# Designing a minibinder against pyridoxine/pyridoxamine 5'-phosphate oxidase

The target is bacterial pyridoxine/pyridoxamine 5'-phosphate oxidase.

Target sequence: MDSIAQLRKNYTFGQLSETEVPLNPLNLFQVWFDQAVKAECPEPNSMTLATADASGNPSARIVLLKGADNAGFTFFTNYESQKGQELAARPHAALLFHWHELERQVRIKGIVERVSPAESDEYFHSRPASSRIGAWASPQSAEIPNREFLEEAEKRFTTDFGDKPPRPEHWGGYRLHPTEIEFWQGRPSRLHDRIHYQLEGSSWRIVRLAP

Starting minibinder: GWEAVLELLKELLDRINKKVPEEDKKEAKEYQAELKEIDDPYRASGGTDPDIQVNLKPLAAILKGFIRRLMRKYGDAFRDSMDRIEAIERRINQ

Backbone model:
Amino acid sequence: MDSIAQLRKNYTFGQLSETEVPLNPLNLFQVWFDQAVKAECPEPNSMTLATADASGNPSARIVLLKGADNAGFTFFTNYESQKGQELAARPHAALLFHWHELERQVRIKGIVERVSPAESDEYFHSRPASSRIGAWASPQSAEIPNREFLEEAEKRFTTDFGDKPPRPEHWGGYRLHPTEIEFWQGRPSRLHDRIHYQLEGSSWRIVRLAP
Amino acid sequence: GWEAVLELLKELLDRINKKVPEEDKKEAKEYQAELKEIDDPYRASGGTDPDIQVNLKPLAAILKGFIRRLMRKYGDAFRDSMDRIEAIERRINQ
Repeated sequence: MDSIAQLRKNYTFGQLSETEVPLNPLNLFQVWFDQAVKAECPEPNSMTLATADASGNPSARIVLLKGADNAGFTFFTNYESQKGQELAARPHAALLFHWHELERQVRIKGIVERVSPAESDEYFHSRPASSRIGAWASPQSAEIPNREFLEEAEKRFTTDFGDKPPRPEHWGGYRLHPTEIEFWQGRPSRLHDRIHYQLEGSSWRIVRLAP
Repeated sequence: GWEAVLELLKELLDRINKKVPEEDKKEAKEYQAELKEIDDPYRASGGTDPDIQVNLKPLAAILKGFIRRLMRKYGDAFRDSMDRIEAIERRINQ
């Protein structure tokens, strides 16, 4: 049995078979992500993050994926922004990747939690100095009087912190722990492939959905 | 038909493999192997494989990305390859 060769065959191209896809959806995600990078899809790590307030009213915006592994999908943001407030009240979210050039989507639902302060510190300090100062200068989502407010805050924090600003308490990472992941592959026939993974305990149930 | 598109892709990849520098030959050969994995089942089905277009589309996009990188590294030596893959991609996407 040539299981390694068969696994490569099952993951390399566009066809999706619910009996041949990887048992772990993060493995399929990694294959599709690598293909999006190789195809030079613009910003392949760009994803829509959908959140909801306490009343269930949804909001959405683009964020950038910074990590994807068996622990989940990681992104960094201002905890006091609209998305941060909504996740604090309702830690359920959806992620959507859209790779237009490949006619692909990845649709993810899950539970969100903050990453450790150590992990947030590590990522914060890996960023350019201007980005680190910007995290202090911008009260993301809040009303400000004008653009000059941001420019003046940037100057002040640059002066105050010099070359080593600490991470603001309001800035850090989230990890979405997936409970559902769907891989969507477009077809000319409009009978698109939809392979859905549902987390059940420590393993994944795999089904095909009607398009 | 799809036989013609497959032959154009084979010819394109053969041309790339003949002129790509050694450091890029491994990637070029990988795409040849991937095309064969699409072509063999298609031919075995007698040209009736319903998955042919859905399999060719991502391969063509990935190959276009590769040729774009070759153009950035080696210049206009791969301009003809880019023109060819764009024409093939148009046929795949109809």

All structures and binding outcomes here are computed predictions, with no experimental measurements behind them.

## Along the binder's third helix

Can lysine stand in for arginine? The mutation Arg69 to Lys replaces a binder residue that forms a salt bridge with target Glu40 and a hydrogen bond to the backbone of target Lys38.

Result: Predicted binding is weaker, and the candidate cannot be placed reliably on the target. Lysine keeps the charge, so arginine's reach and forked hydrogen-bonding tip probably matter too.

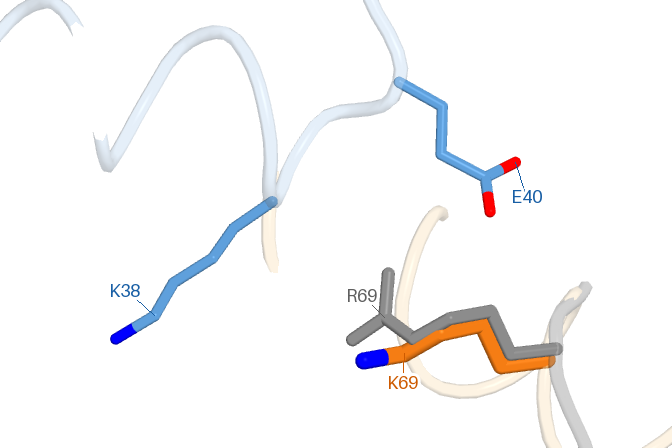
Binder Arg69 to Lys beside target Lys38 and Glu40, with the old side chain gray, the new one orange and target residues blue. Dashes in these pictures mark polar contacts in a single prediction; some don't hold up in repeat predictions, and the text doesn't count them.

What does Val54 to Asp do where the binder rests against target Gln185 and Arg187?

Result: The mutation is predicted to be neutral and is not kept. Asp54 makes a salt bridge with target Arg187 and hydrogen bonds to Ser189, while binder Asn55 loses its bond to the backbone of target Gln15. Such losses, plus the cost of stripping water from a charge, may cancel the gains.

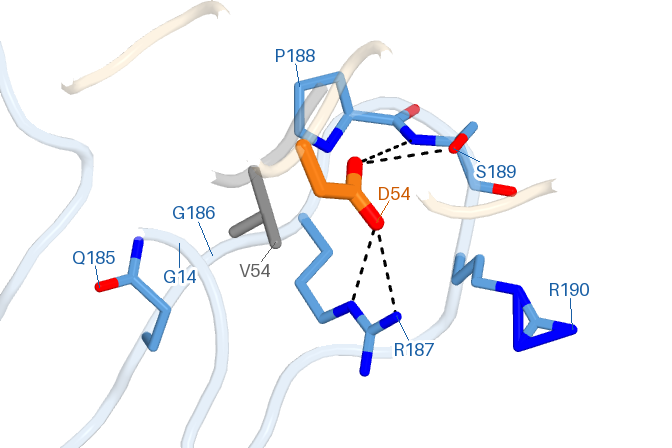
Binder Val54 to Asp near target Gln185, Arg187, Pro188 and Ser189.

How does Arg69 to Tyr fare at the binder's link to target Lys38 and Glu40?

Result: Predicted binding is greatly reduced, and no dependable bound structure emerges. A rigid, uncharged ring is probably a poor substitute for arginine beside glutamate.

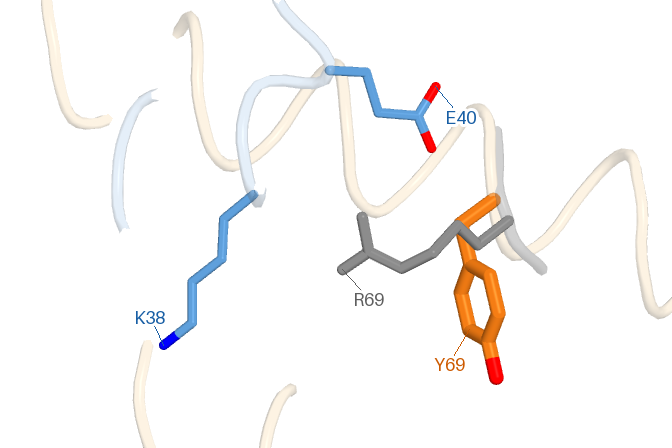
Binder Arg69 to Tyr beside target Lys38 and Glu40.

What happens with Ile62 to Gln, which makes the binder polar where it meets target Gln35, Lys38 and Ala39?

Result: This is expected to reduce affinity sharply, and the binding mode becomes uncertain. Isoleucine likely fits the nonpolar parts of these residues better than a flexible amide can.

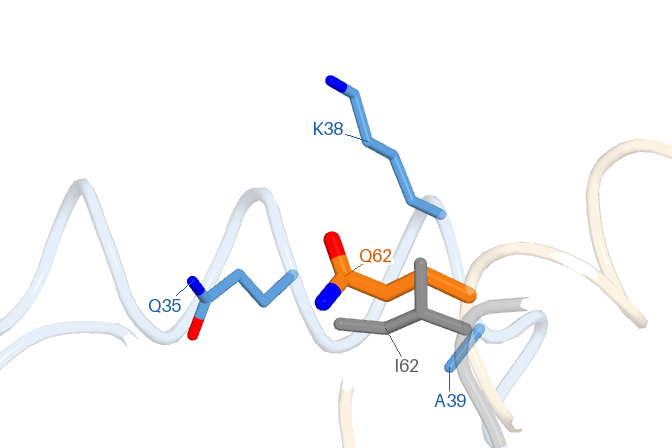
Binder Ile62 to Gln among target Gln35, Lys38 and Ala39.

## Around target Phe13 and the binder's second helix

Does Asn55 to Tyr suit a binder position that touches target Phe13 and hydrogen-bonds to the backbone of Gln15?

Result: Predicted binding is essentially unchanged, so asparagine stays. Tyr55 lies against target Phe13 and Gln15 and hydrogen-bonds to the latter, apparently an even trade.

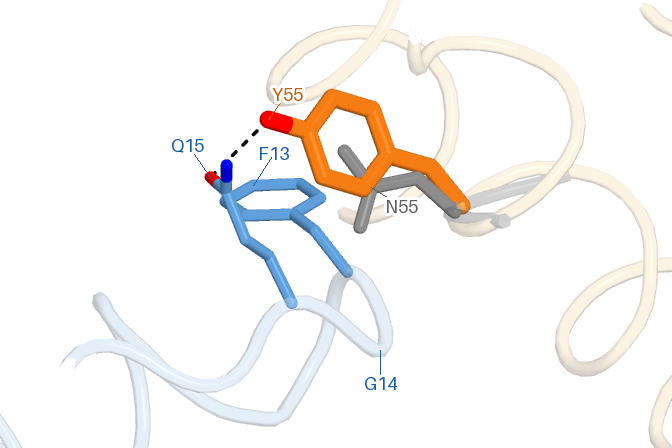
Binder Asn55 to Tyr along target Phe13, Gly14 and Gln15.

What about Glu37 to Val, on the binder's second helix, where glutamate only grazes target Lys9?

Result: Predicted binding is stronger, and this candidate becomes the parent sequence, the base for further mutations. Val37 settles against target Arg8 and binder Asn55 gains a backbone hydrogen bond with target Gly14, although contacts with target Arg187 and Pro188 are lost. Nonpolar packing along Arg8 may be worth more than a loosely placed charge.

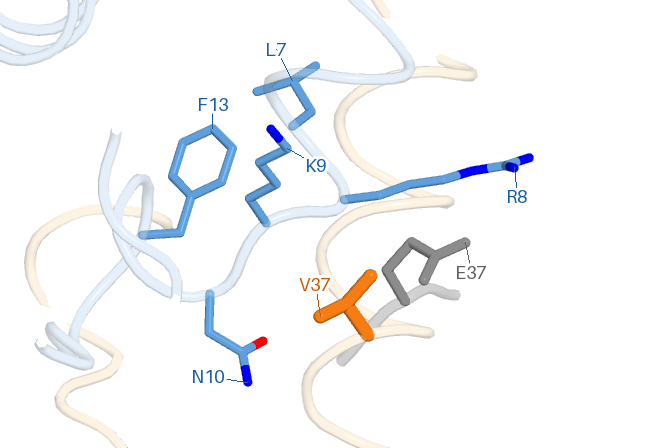
Binder Glu37 to Val near target Arg8, Lys9 and Phe13.

## On and off the binder's contact face

Does Leu63 to Ile matter, at a position on the binder's third helix with no lasting target contact?

Result: Predicted binding is about the same, and leucine is retained. Ile63 does not engage the target either. Elsewhere, contacts with target Arg187 and Pro188 return as binder Asn55 loses some of its own, suggesting that the two arrangements are similarly favorable.

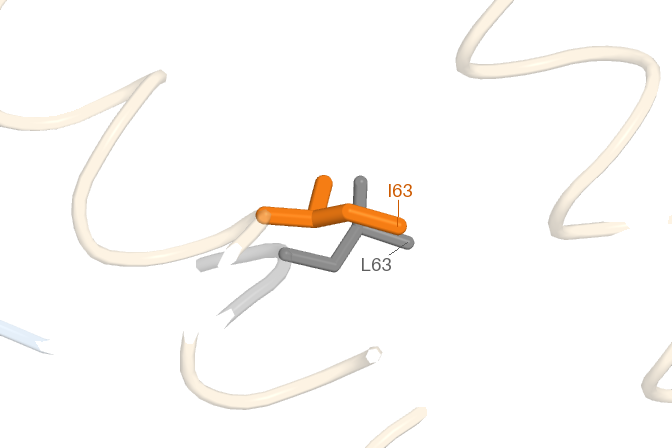
Binder Leu63 to Ile, with no target residue near enough to show.

What follows from Arg72 to Tyr, which replaces another of the binder's salt bridge partners for target Glu40?

Result: The mutation is predicted to be strongly deleterious, leaving no trustworthy model of the complex. Loss of the charge pair is a likely cause, perhaps compounded by the ring's bulk.

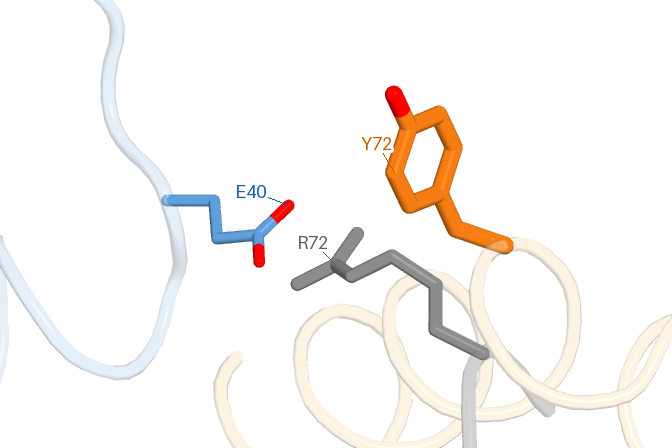
Binder Arg72 to Tyr beside target Glu40.

How does a larger hydrophobic group behave in Ile62 to Phe? In the current parent sequence, this binder isoleucine touches target Phe13, Gln35 and Leu102.

Result: Predicted binding is far weaker, and the candidate has no well-defined placement. Together with the glutamine outcome, this suggests that the site selects for size and shape as well as nonpolar character.

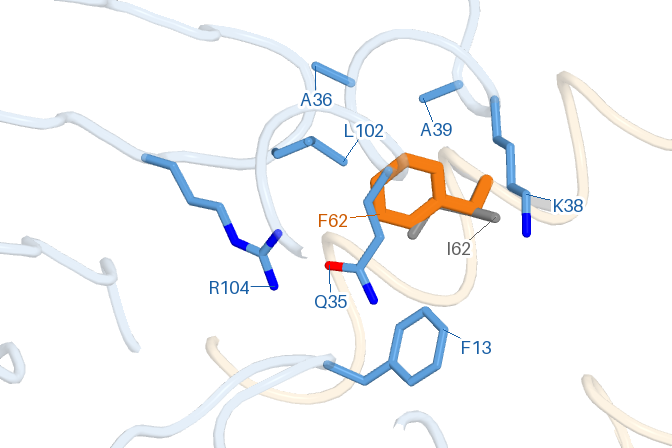
Binder Ile62 to Phe, overlaid on the parent sequence's pose, near target Phe13, Gln35 and Leu102.

Does Glu3 to Asp have any effect from the binder's first helix, where glutamate makes no persistent target contact?

Result: It is predicted to be neutral and is not adopted. The binder shifts, exchanging contacts much as it does with Leu63 to Ile, but Asp3 itself stays out of the interface.

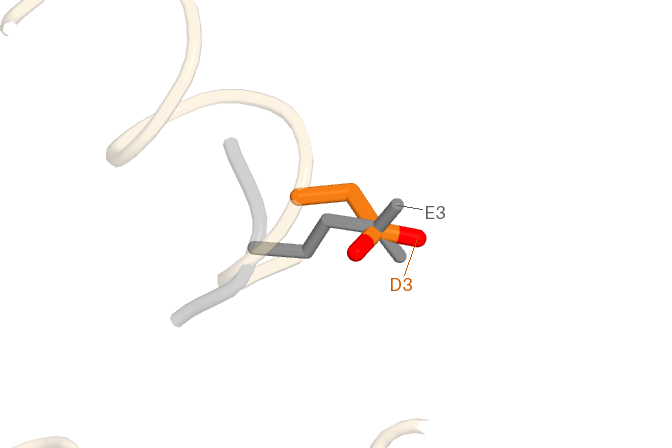
Binder Glu3 to Asp, with the old binder overlaid on the new pose and no target residue close enough to draw.

## The arginines facing target Lys38 and Glu40

Can an amide serve in Arg69 to Asn? In this parent sequence, the binder arginine hydrogen-bonds to the backbone of target Lys38.

Result: A large drop in affinity is expected, and the bound arrangement is unresolved. Asparagine can donate hydrogen bonds but is short and uncharged. Lysine is the least harmful substitute tried here, hinting that length and charge both count.

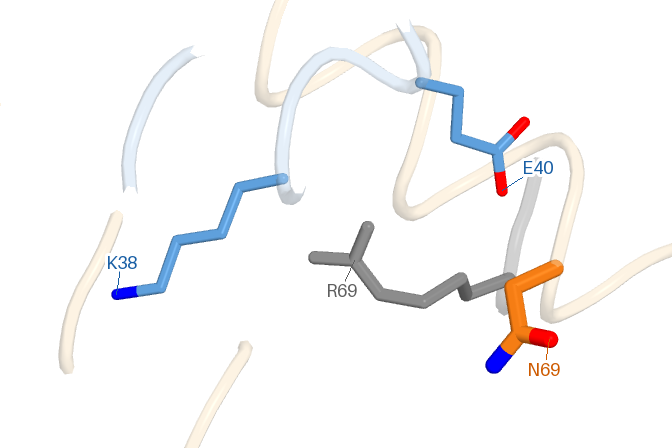
Binder Arg69 to Asn beside target Lys38 and Glu40.

What comes of Arg68 to Phe, where the binder has a salt bridge to target Glu40?

Result: Predicted binding is reduced. The binder moves, and Phe68 still leans on target Glu40, but that contact probably cannot repay the lost attraction between charges.

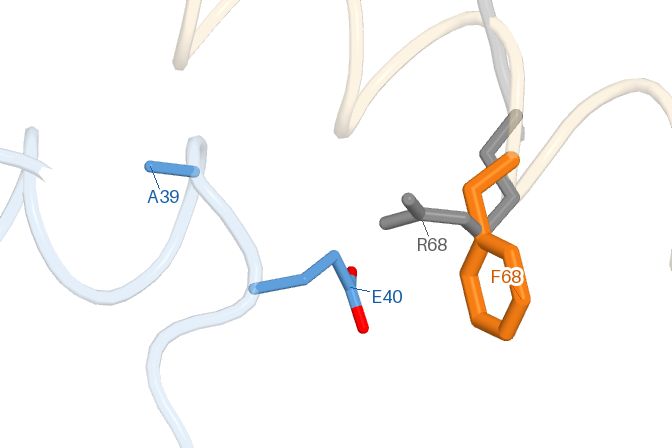
Binder Arg68 to Phe beside target Ala39 and Glu40.

## The patch at target Leu102 and its surroundings

What does Pro58 to Ile do within the binder's third helix, where proline contacts target Gly14 and Leu102?

Result: Predicted binding is greatly improved, and the candidate becomes the parent sequence. The pose adjusts, with Ile58 nestling against target Phe13, Leu102 and Arg104 and binder Asp51 regaining its salt bridge to target Arg187. Isoleucine likely fills this patch more fully. It may also steady the helix by supplying the backbone NH that proline lacks.

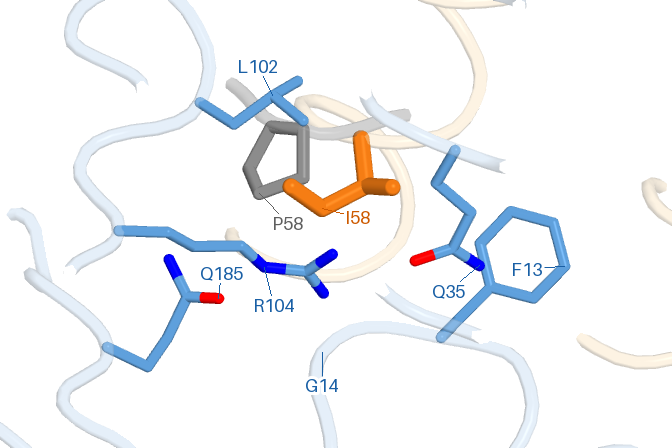
Binder Pro58 to Ile among target Phe13, Gly14, Leu102 and Arg104.

How does the binder respond to Asp51 to Gln, given that aspartate touches target Gln15 and pairs with Arg187?

Result: Predicted binding is roughly unchanged, and aspartate stays. Gln51 merely brushes target Leu16 and Arg187, so the salt bridge, which comes and goes among candidates, seems to contribute little.

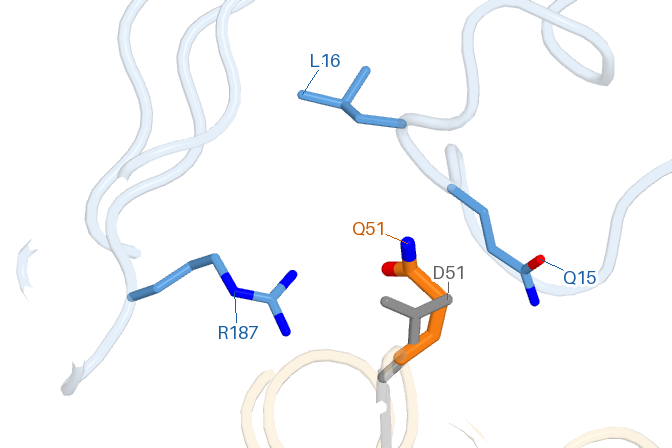
Binder Asp51 to Gln near target Gln15, Leu16 and Arg187.

What is the effect of Ala61 to Asp, where the binder makes only glancing contact with target Ala39 and Leu102?

Result: The mutation is predicted to be deleterious. Asp61 presses against target Leu102, and binder Lys57 gains a hydrogen bond to the backbone of target Glu101. These added contacts do not explain the decline, but a negative charge beside leucine and near glutamate may be costly.

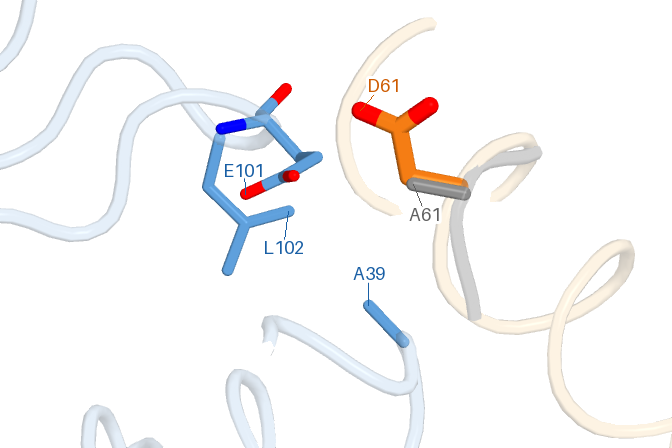
Binder Ala61 to Asp near target Ala39, Glu101 and Leu102.

## The flanks of the interface

Does Pro41 to Asp change anything in the binder's second helix, where proline has no sustained contact with the target?

Result: The effect is predicted to be neutral, and proline remains. Asp41 finds no steady partner either, and binder Asn55 slips off target Phe13. Removing a helical proline is apparently not enough by itself.

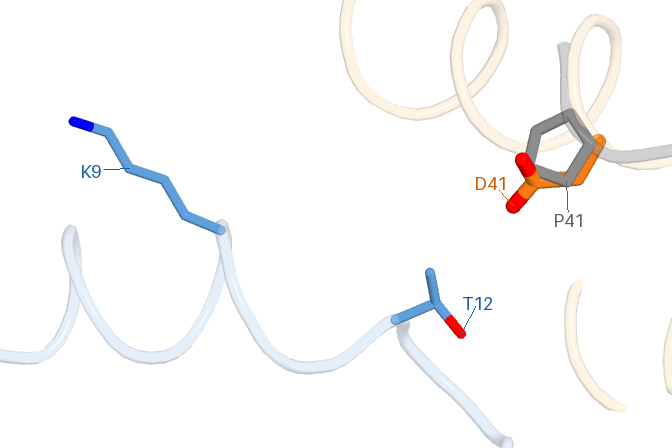
Binder Pro41 to Asp near target Lys9 and Thr12.

What if Ile38 to Ala trims a binder side chain that lies against target Phe13?

Result: Predicted binding holds about level, and the mutation is not carried forward. Ala38 still reaches the ring and binder Val37 now touches it too, possibly making up for the lost bulk.

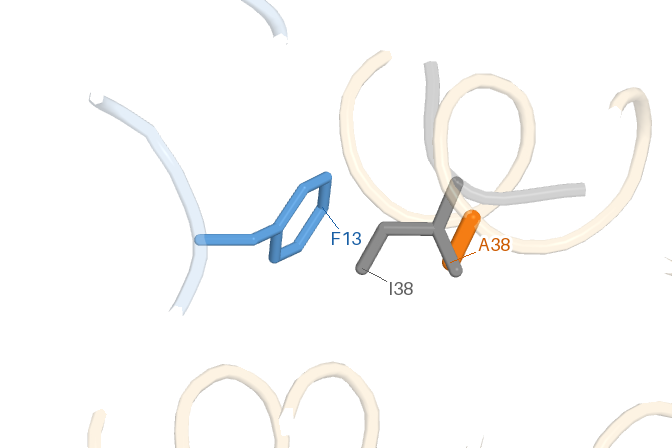
Binder Ile38 to Ala beside target Phe13.

Can a long, uncharged side chain serve in Arg72 to Met, at the binder's salt bridge with target Glu40?

Result: This is expected to reduce affinity, so arginine stays. Met72 makes no stable target contact. As with tyrosine at this position, the missing positive charge is the likely reason.

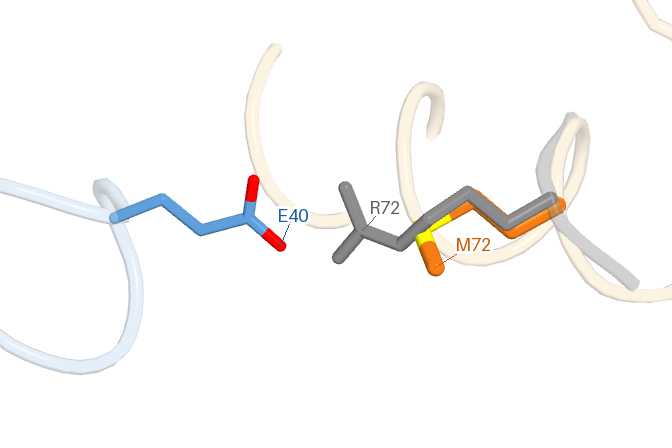
Binder Arg72 to Met beside target Glu40.

## The whole interface

The best design carries Glu37 to Val and Pro58 to Ile, and its predicted binding is far stronger than that of the starting minibinder. Its interface is modelled with confidence.

Final sequence: GWEAVLELLKELLDRINKKVPEEDKKEAKEYQAELKVIDDPYRASGGTDPDIQVNLKILAAILKGFIRRLMRKYGDAFRDSMDRIEAIERRINQ

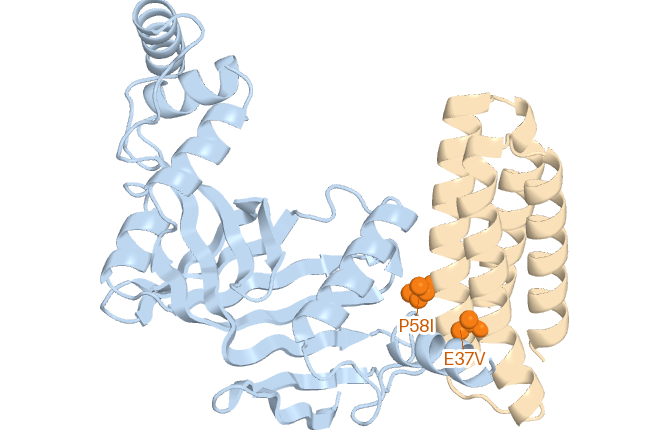
The final complex, with the target pale blue, the binder pale orange and the mutated side chains, Val37 and Ile58, as orange spheres.

The predictions favor well-fitted aliphatic side chains around target Phe13, Leu102 and Gln35. Isoleucine at binder position 58 brings the largest gain, with binder Glu34, Ile38, Asn55 and Leu59 also surrounding target Phe13. Binder position 62 prefers isoleucine to either glutamine or phenylalanine, and position 37 does better with valine than glutamate, even beside the target's positive Arg8 and Lys9.

Around target Glu40, the models favor arginine at binder positions 68, 69 and 72. Every replacement tried weakens predicted binding, including lysine at 69, where arginine also reaches the backbone of target Lys38.

Binder positions 38, 51, 54 and 55 tolerate the substitutions tried, as do 3, 41 and 63 outside the contact surface, and adding or removing a salt bridge to target Arg187 makes little difference. The predictions argue against giving up the arginines facing target Glu40, putting a polar or aromatic group at binder position 62, and placing an acid at binder position 61 against target Leu102.